# Editing a minibinder against a Streptomyces DUF3846 protein

The target is a DUF3846 domain-containing protein from Streptomyces.

Target sequence: MRIMTVTPTDVVYEVHSADATSLTTLQAECGGPVEAISLTADRVMWVHEDGKSLGQPFNRRATAALKAAGRAFPGDWIAGTAVITGRKGPETTSLTDEQLARTYQDLAIR

Starting binder sequence: SKKKKKLLKLLKKLRKAVEKAIDDFSDETKKEILEIIKELEENSDDYKEIKSLLNYVATVIEEVGEDSDDVDEVFDVLFAINKFISKLE

Here is the predicted structure of the unmutated complex.
């Protein structure tokens, strides 16, 4: 199973493990309880549910991905580490090759 | 409340400086914005969400050059400042 993590320090990496899509892994990557943001019908962004209230730093790449999906209102920003996963209905899924490639494109700031 | 009033005055000063920079973005207007951000950081220990907002504004302002495509990002930070002021009032 594979997911993508993007940090406020512009680090982008894949997590590969049998439990990569588990709530435990998502919470470990984001540093606490998470909330889900639908990017598309088949991709979800996970962030700390209180990231702004905790004063977490701006995540420019995650914010760009939110805007690329058409999901950002004016003045919306992502604070802290974000994780991107696949989705099939209510199920959190591994990223397919196509989903992964699209996610790299969305995270590009250029 | 007294500390909150000071924060509100500084946030409104920040908003005005960002508005000015939209019309006249220069090293001088950028420096003014970053100086106000520094003052807000020194006065915001009790309001952690301000730290996240200030990091957002500072990152955008420091990355904006003379490129006209950067105007949309400056408008986005202005909206974020306005939303935060409204929430705090």
């Amino acid at each position: 199973m594979r997911i993508m993590t993007v940090t406020p320090t512009d680090v982008v990496y894949e997590v590969h493990s049998a439990d990569a899509t588990s709530l435990t892994t998502l919470q470990a990557e984001c540093g606490g309880p998470v909330e889900a943001i639908s990017l598309t019908a088949d991709r979800v962004m996970w962030v700390h549910e209180d990231g702004k209230s905790l004063g977490q730093p701006f995540n420019r790449r995650a914010t760009a991905a939110l805007k690329a999906a058409g999901r950002a209102f004016p003045g919306d920003w992502i604070a802290g580490t974000a994780v991107i996963t696949g989705r099939k209905g209510p199920e959190t899924t591994s990223l397919t090759d196509e989903q992964l490639a699209r996610t790299y494109q969305d995270l590009a700031i250029r | 409340s007294k500390k909150k009033k000071k924060l509100l005055k500084l946030l409104k000063k920040l908003r005005k400086a960002v508005e000015k920079a939209i019309d006249d973005f220069s090293d001088e207007t950028k420096k003014e914005i970053l100086e106000i951000i520094k003052e807000l950081e020194e006065n915001s220990d009790d309001y952690k969400e301000i730290k996240s907002l200030l990091n957002y504004v500072a990152t955008v302002i420091e990355e904006v050059g003379e490129d006209s495509d950067d105007v949309d990002e400056v408008f986005d930070v202005l909206f974020a400042i306005n939303k935060f002021i409204s929430k705090l009032e």

Every structure and binding outcome described here is a computational prediction rather than a measurement.

## Mutant 1: A80L

Q: Binder Ala80, in helix 4, rests against target Gly75 and Trp77. Does the A80L mutant retain less predicted affinity than the starting sequence?

A: Yes, it retains far less, and it cannot be placed reliably on the target. Leucine is probably too bulky for a space that suits a methyl group. The starting design remains the parent sequence, on which the next edit is made.

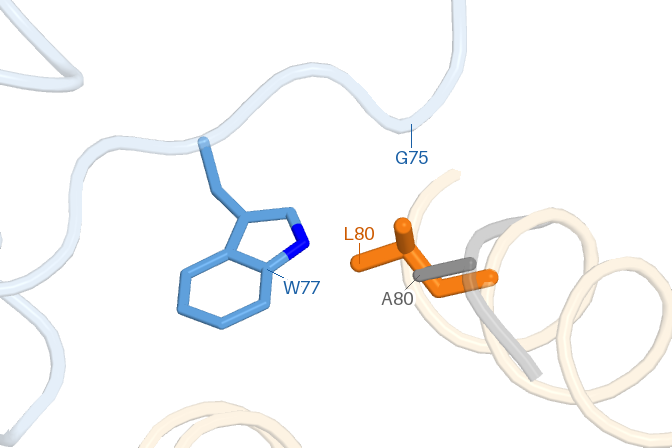
A80L beside target Gly75 and Trp77, with the old side chain gray, the new one orange and target residues blue. Only one of the repeated predictions is pictured each time, with dashes for its possible hydrogen bonds; the description keeps to bonds found in a majority of the models.

## Mutant 2: S52I

Q: Binder Ser52, in helix 3, touches target Lys52 and Gly55 and hydrogen-bonds to target Trp77 and the Gln56 backbone. Should S52I be considered a predicted gain-of-binding mutant?

A: No, it loses much of its predicted binding, and no dependable bound arrangement emerges. Isoleucine lacks serine's hydroxyl and adds branched bulk, so it likely both breaks the hydrogen bonds and crowds the site.

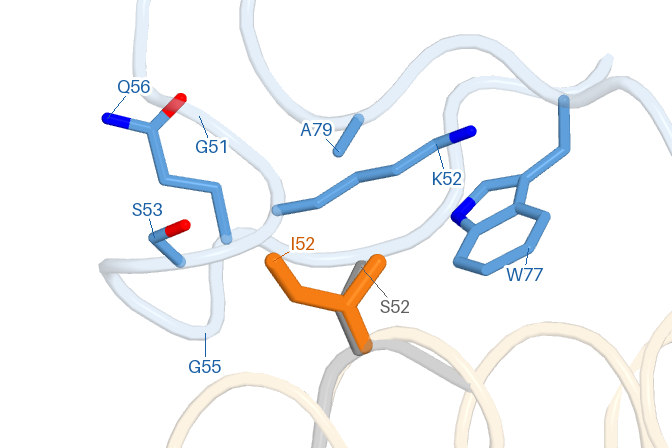
S52I overlaid on the parent's pose, near target Lys52, Gly55, Gln56 and Trp77.

## Mutant 3: F79A

Q: Binder Phe79, in helix 4, leans on target Pro74. True or false: the F79A mutant is predicted to bind less tightly than the parent sequence.

A: False; it is predicted to bind more tightly. Alanine still reaches target Pro74, which suggests that the ring is unnecessary and a smaller group lets the helix settle more comfortably. F79A is carried forward.

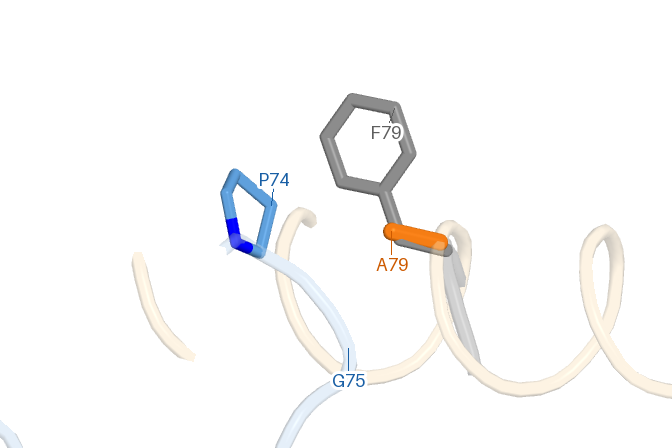
F79A beside target Pro74 and Gly75.

## Mutant 4: D76E and A79G

Q: In helix 4, binder Asp76 forms a salt bridge with target Lys67, and binder Ala79 touches target Pro74. Do D76E and A79G strengthen the binder's modelled hold?

A: No, predicted binding gets much weaker. Glutamate keeps the salt bridge, but glycine makes no lasting target contact. Losing the methyl group and loosening the helix may be responsible, though the longer acid could also contribute.

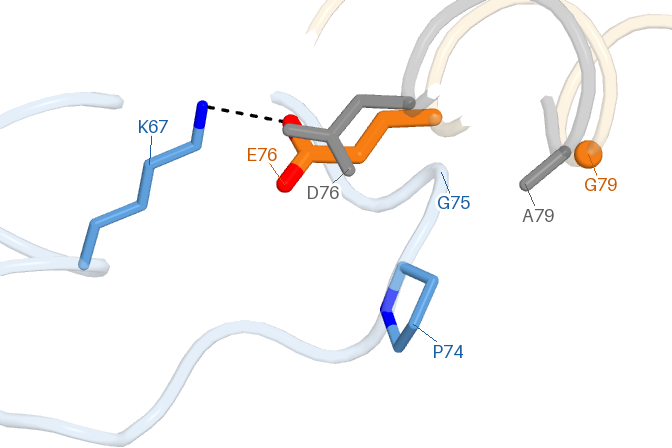
D76E and A79G with target Lys67, Pro74 and Gly75.

## Mutant 5: K48G and S86K

Q: Binder Lys48, in helix 3, lies against target Leu54, while binder Ser86, in helix 4, has no stable target contact. Before I order K48G with S86K, does the pair hurt predicted binding?

A: No, it is actually predicted to help. Binder Gly48 and Glu49 gain backbone-to-backbone hydrogen bonds with target Gly55 and Lys52, respectively, while binder Lys86 stays unengaged. Removing the side chain at 48 may let the backbones approach, although neither edit is tested alone. Both join the parent sequence.

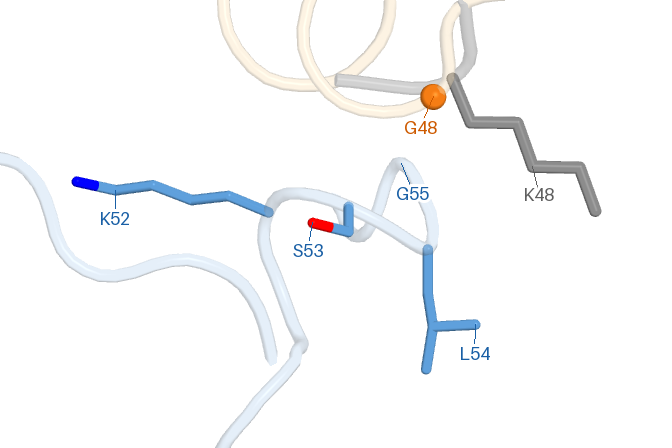
K48G beside target Lys52, Ser53, Leu54 and Gly55.

## Mutant 6: Y56F and T59H

Q: In helix 3, binder Tyr56 contacts target Phe58 and Trp77, and binder Thr59 also meets that Phe58. Does the Y56F and T59H mutant retain less predicted affinity than the parent sequence?

A: Yes, it retains less. Phenylalanine keeps the aromatic contacts and histidine touches target Phe58 and Arg60, but binder Glu63 loses its salt bridge to that arginine. Small costs from the missing tyrosine hydroxyl and the rearrangement may add up.

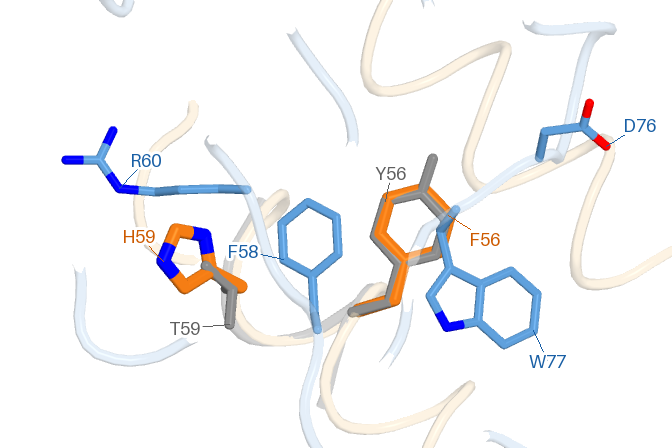
Y56F and T59H with target Phe58, Arg60 and Trp77.

## Mutant 7: V60I

Q: Binder Val60, in helix 3, only grazes target Phe58. Should V60I count as a predicted gain-of-binding mutant?

A: No, the predicted effect is neutral. Isoleucine makes fuller contact with target Phe58, but perhaps adds little to a ring that binder Tyr56 and Thr59 already cover. The parent sequence keeps valine.

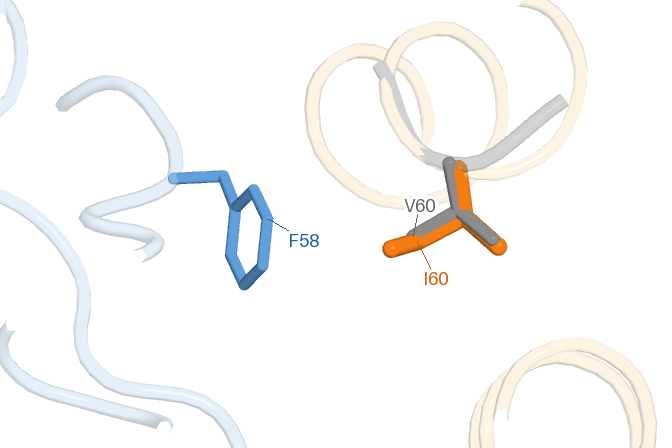
V60I beside target Phe58.

## Mutant 8: V71I

Q: Binder Val71, in helix 4, has no persistent contact with the target. True or false: the V71I mutant is predicted to bind less tightly than the parent sequence.

A: False; predicted binding is roughly equal. Isoleucine does not engage the target either, so this conservative edit probably leaves the interface undisturbed. It is not kept.

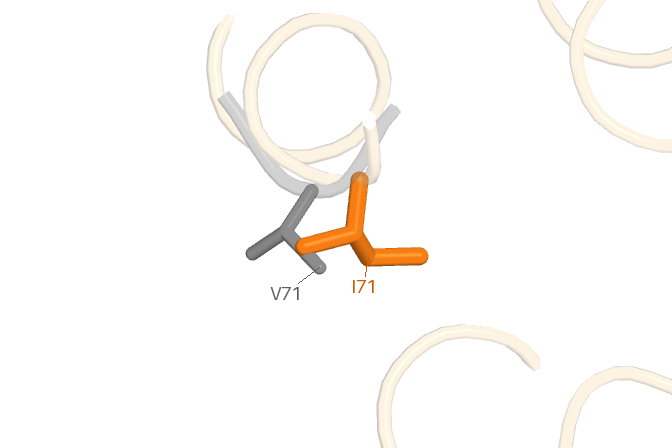
V71I, with no target residue near enough to draw.

## Mutant 9: A80S

Q: The methyl group of binder Ala80 sits against target Gly75 and Trp77. Does A80S strengthen the binder's modelled grip?

A: No, predicted binding becomes far weaker. Serine keeps those contacts and even adds a hydrogen bond to the target Gly75 backbone. Burying a hydroxyl may cost more in lost interactions with water than that bond repays. Together with A80L, this suggests a site for something both small and nonpolar.

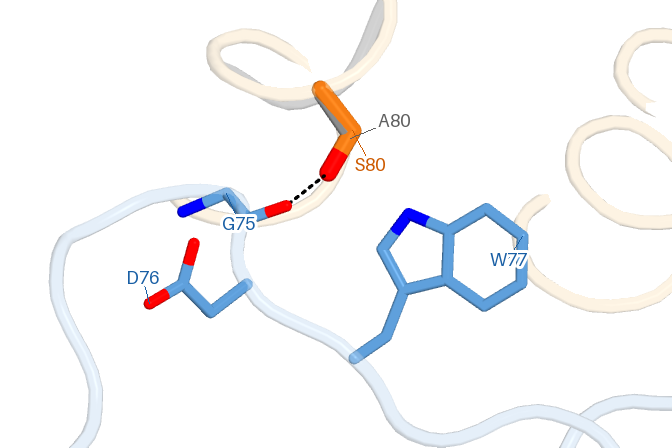
A80S with target Gly75, Asp76 and Trp77.

## Mutant 10: D76N

Q: Binder Asp76 pairs its negative charge with target Lys67. Before I put D76N on the order sheet, does it hurt predicted binding?

A: Yes, predicted binding suffers badly, and the binder's placement becomes uncertain. Asparagine is similar in size but uncharged, so this particular parent sequence appears to depend on the salt bridge.

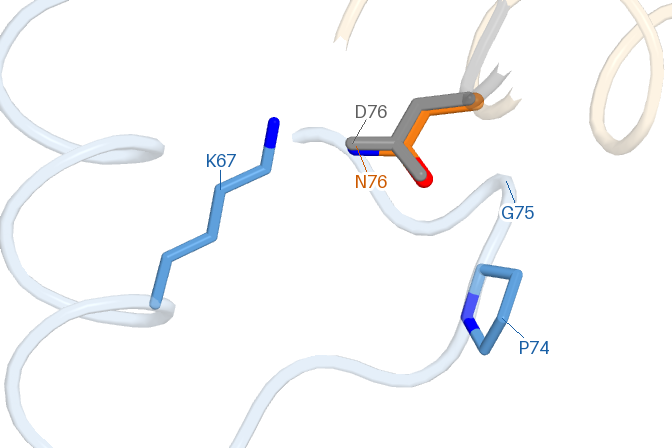
D76N overlaid on the parent's pose, near target Lys67, Pro74 and Gly75.

## Mutant 11: Y56F, T59H and D67T

Q: Binder Tyr56 meets target Phe58 and Trp77, binder Thr59 meets the same Phe58, and binder Asp67, in a loop, brushes target Arg110. With Y56F, T59H and D67T, does the mutant retain less predicted affinity than the parent sequence?

A: Yes, it retains less. Positions 56 and 59 keep their partners, while binder Thr67 has no regular target contact. The contacts explain little here, although the decline echoes mutant 6, which also combines Y56F with T59H.

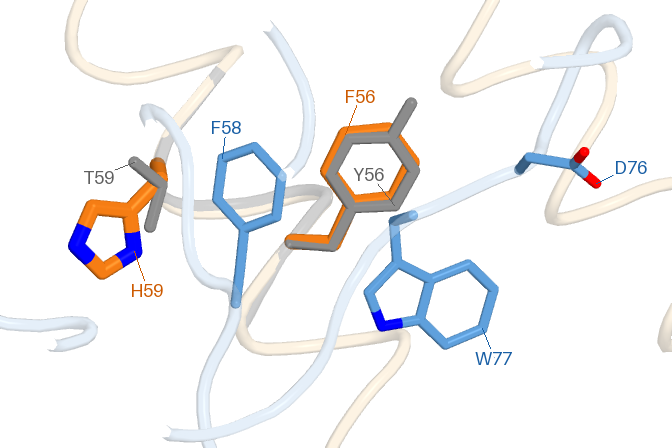
Y56F and T59H with target Phe58, Asp76 and Trp77.

## Mutant 12: N55S and Y56F

Q: Binder Asn55, in helix 3, touches target Pro57 and hydrogen-bonds to the target Phe58 backbone, while binder Tyr56 lies against target Phe58 and Trp77. Should N55S with Y56F be considered a predicted gain in binding?

A: No, the pair is predicted to be neutral. Both new residues reproduce the old contacts, so serine's hydroxyl seems an adequate substitute for asparagine's amide. Neither edit is adopted here.

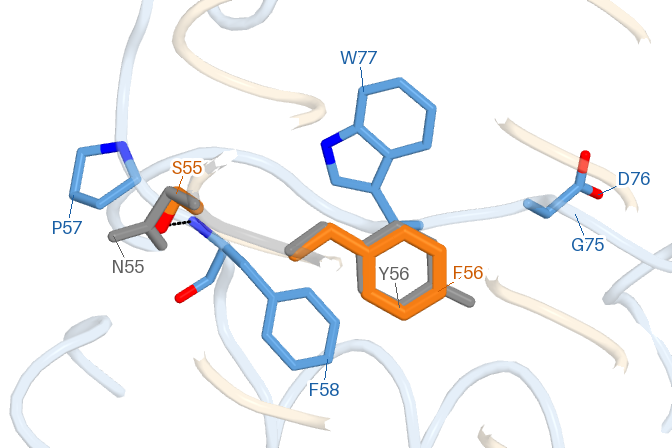
N55S and Y56F with target Pro57, Phe58 and Trp77.

## Mutant 13: T59H

Q: Binder Thr59 rests on target Phe58. True or false: with T59H alone, the mutant is predicted to bind less tightly than the parent sequence.

A: False; computed binding is about equal, and the parent sequence stands. Histidine keeps the contact with target Phe58, while the salt bridge from binder Glu63 to target Arg60 disappears. That bridge therefore looks dispensable, and its loss alone is unlikely to explain mutant 6.

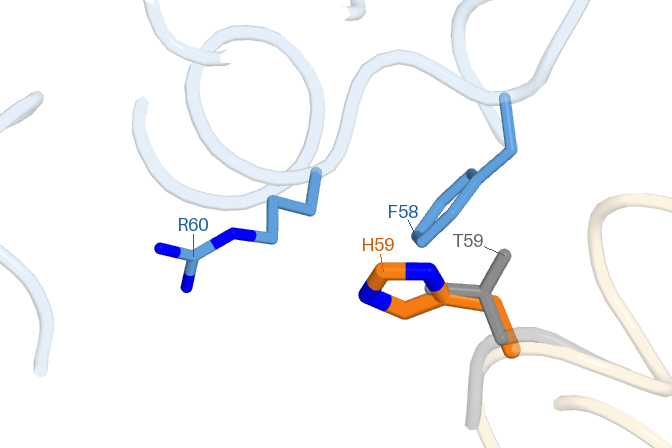
T59H beside target Phe58 and Arg60.

## Mutant 14: Y56F and D67T

Q: Binder Tyr56 contacts target Phe58 and Trp77, and binder Asp67 lightly touches target Arg110. Do Y56F and D67T strengthen the predicted hold on the target?

A: No, modelled binding gets weaker. Phenylalanine preserves the ring contacts, and threonine gives up the faint loop contact. Such small differences do not clearly account for the decline, and neither edit can be singled out.

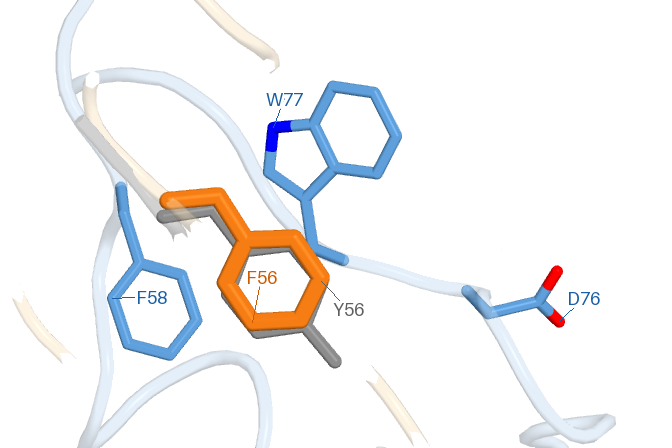
Y56F with target Phe58, Asp76 and Trp77.

## Mutant 15: N55S, T59H and F84M

Q: Binder Asn55 engages target Pro57 and the Phe58 backbone, binder Thr59 touches that Phe58, and binder Phe84, in helix 4, has no lasting target contact. Before I order N55S, T59H and F84M together, do they hurt predicted binding?

A: No, they are actually predicted to help. Serine preserves asparagine's contacts, histidine reaches target Phe58 and Arg60, and methionine stays off the interface. Binder Glu63 loses its bridge to target Arg60, and binder Ser52 no longer touches target Lys52.

Histidine may fit better with the smaller serine one helical turn away, or methionine may adjust the binder's own packing, but no single edit can take the credit. All three enter the parent sequence.

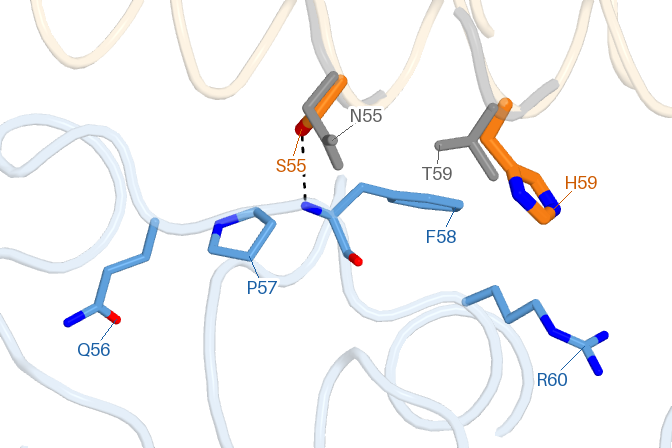
N55S and T59H with target Gln56, Pro57, Phe58 and Arg60.

## Mutant 16: K51Q, Y56F and V60I

Q: In helix 3, binder Lys51 grazes target Gly55, binder Tyr56 meets target Phe58 and Trp77, and binder Val60 now lacks a stable target contact. With K51Q, Y56F and V60I, does the mutant retain less predicted affinity than the parent sequence?

A: No, it retains about the same. Glutamine and phenylalanine keep the earlier contacts, and isoleucine reaches target Phe58. As in mutant 7, extra packing from position 60 seems to add little. The edits are not kept.

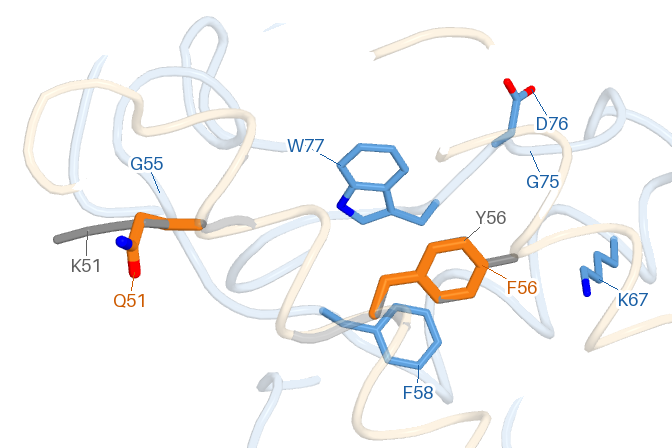
K51Q and Y56F with target Gly55, Phe58 and Trp77.

## Mutant 17: E49I, Y56W and E73R

Q: Binder Glu49, in helix 3, lies against target Lys52 and shares a backbone hydrogen bond with it. Binder Tyr56 touches target Phe58 and Trp77, while binder Glu73, in helix 4, has no regular target partner. Should E49I, Y56W and E73R together count as a predicted gain in binding?

A: No, the predicted loss is large, with no trustworthy placement on the target. Tryptophan might crowd the target's rings, isoleucine might disturb the close backbone approach, and the added net positive charge might repel nearby basic target residues. These possibilities cannot be separated.

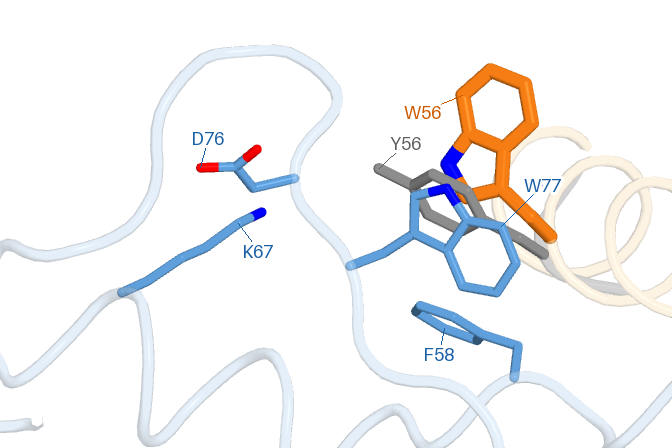
Y56W with target Phe58, Lys67, Asp76 and Trp77.

## Mutant 18: Y56F and D76N

Q: Binder Tyr56 sits against target Phe58 and Trp77, and binder Asp76 bridges to target Lys67. True or false: the Y56F and D76N mutant is predicted to bind less tightly than the parent sequence.

A: False; predicted binding is roughly equal. Phenylalanine keeps the aromatic contacts, while asparagine only skims target Lys67, Pro74 and Gly75. The contrast with mutant 10 suggests that the salt bridge's importance depends on context: the edits from mutant 15, or Y56F itself, may compensate. The parent sequence is unchanged.

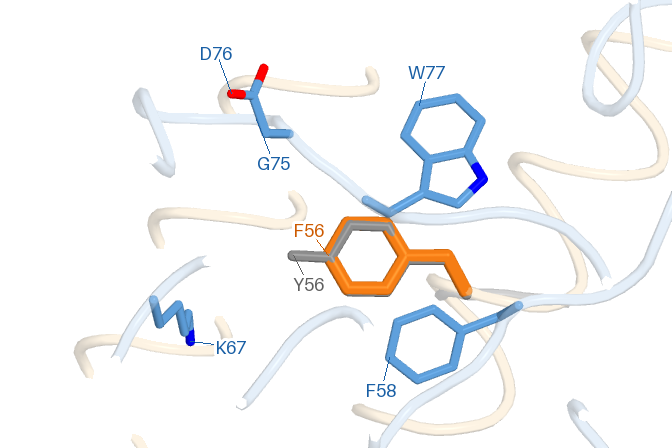
Y56F with target Phe58, Lys67, Gly75, Asp76 and Trp77.

## The resulting design

The best design is mutant 15, which carries K48G, N55S, T59H, F79A, F84M and S86K. Its predicted binding is far better than that of the starting sequence, and its interface is modelled with confidence.

Final binder sequence: SKKKKKLLKLLKKLRKAVEKAIDDFSDETKKEILEIIKELEENSDDYGEIKSLLSYVAHVIEEVGEDSDDVDEVFDVLAAINKMIKKLE

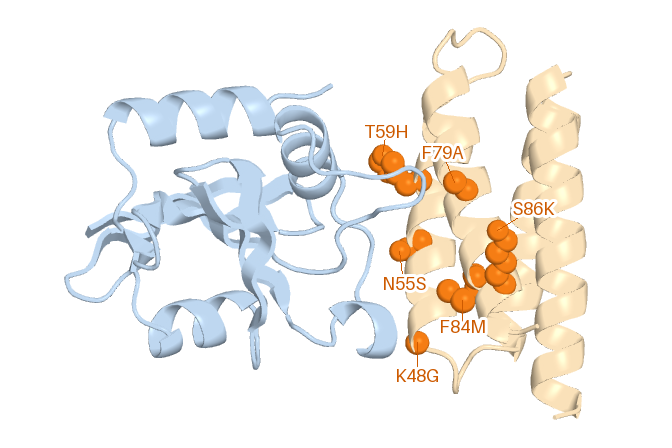
The whole final complex, with the target pale blue, the binder pale orange and side chains that differ from the start as orange spheres.

## What this target wants from a binder

The predictions favor helices 3 and 4 lying close against the target loops around Phe58 and Trp77. On binder helix 3, that means a small hydrogen-bonding serine at 52, serine or asparagine at 55, and Leu53 and Tyr56 against target Trp77. Threonine or histidine at 59 helps cover target Phe58, and glycine at 48 accompanies a backbone hydrogen bond from binder Glu49 to target Lys52.

On binder helix 4, they favor alanine at 79, against target Pro74, and at 80, against target Gly75 and Trp77. Salt bridges flank this patch, from binder Asp76 to target Lys67 and from binder Lys83 to target Asp76. Aspartate is the safer choice at binder position 76, although its importance varies with the surrounding sequence.

The predictions argue against a bulky nonpolar residue at binder position 52, a large ring at 79, and added size or polarity at 80. Glycine at 79 and tryptophan at 56 are suspect, though each appears only alongside other edits. Phenylalanine at 56 is sometimes tolerated but is never part of an improvement. An added contact does not guarantee better predicted binding, and close fit from small side chains seems to matter more on this surface.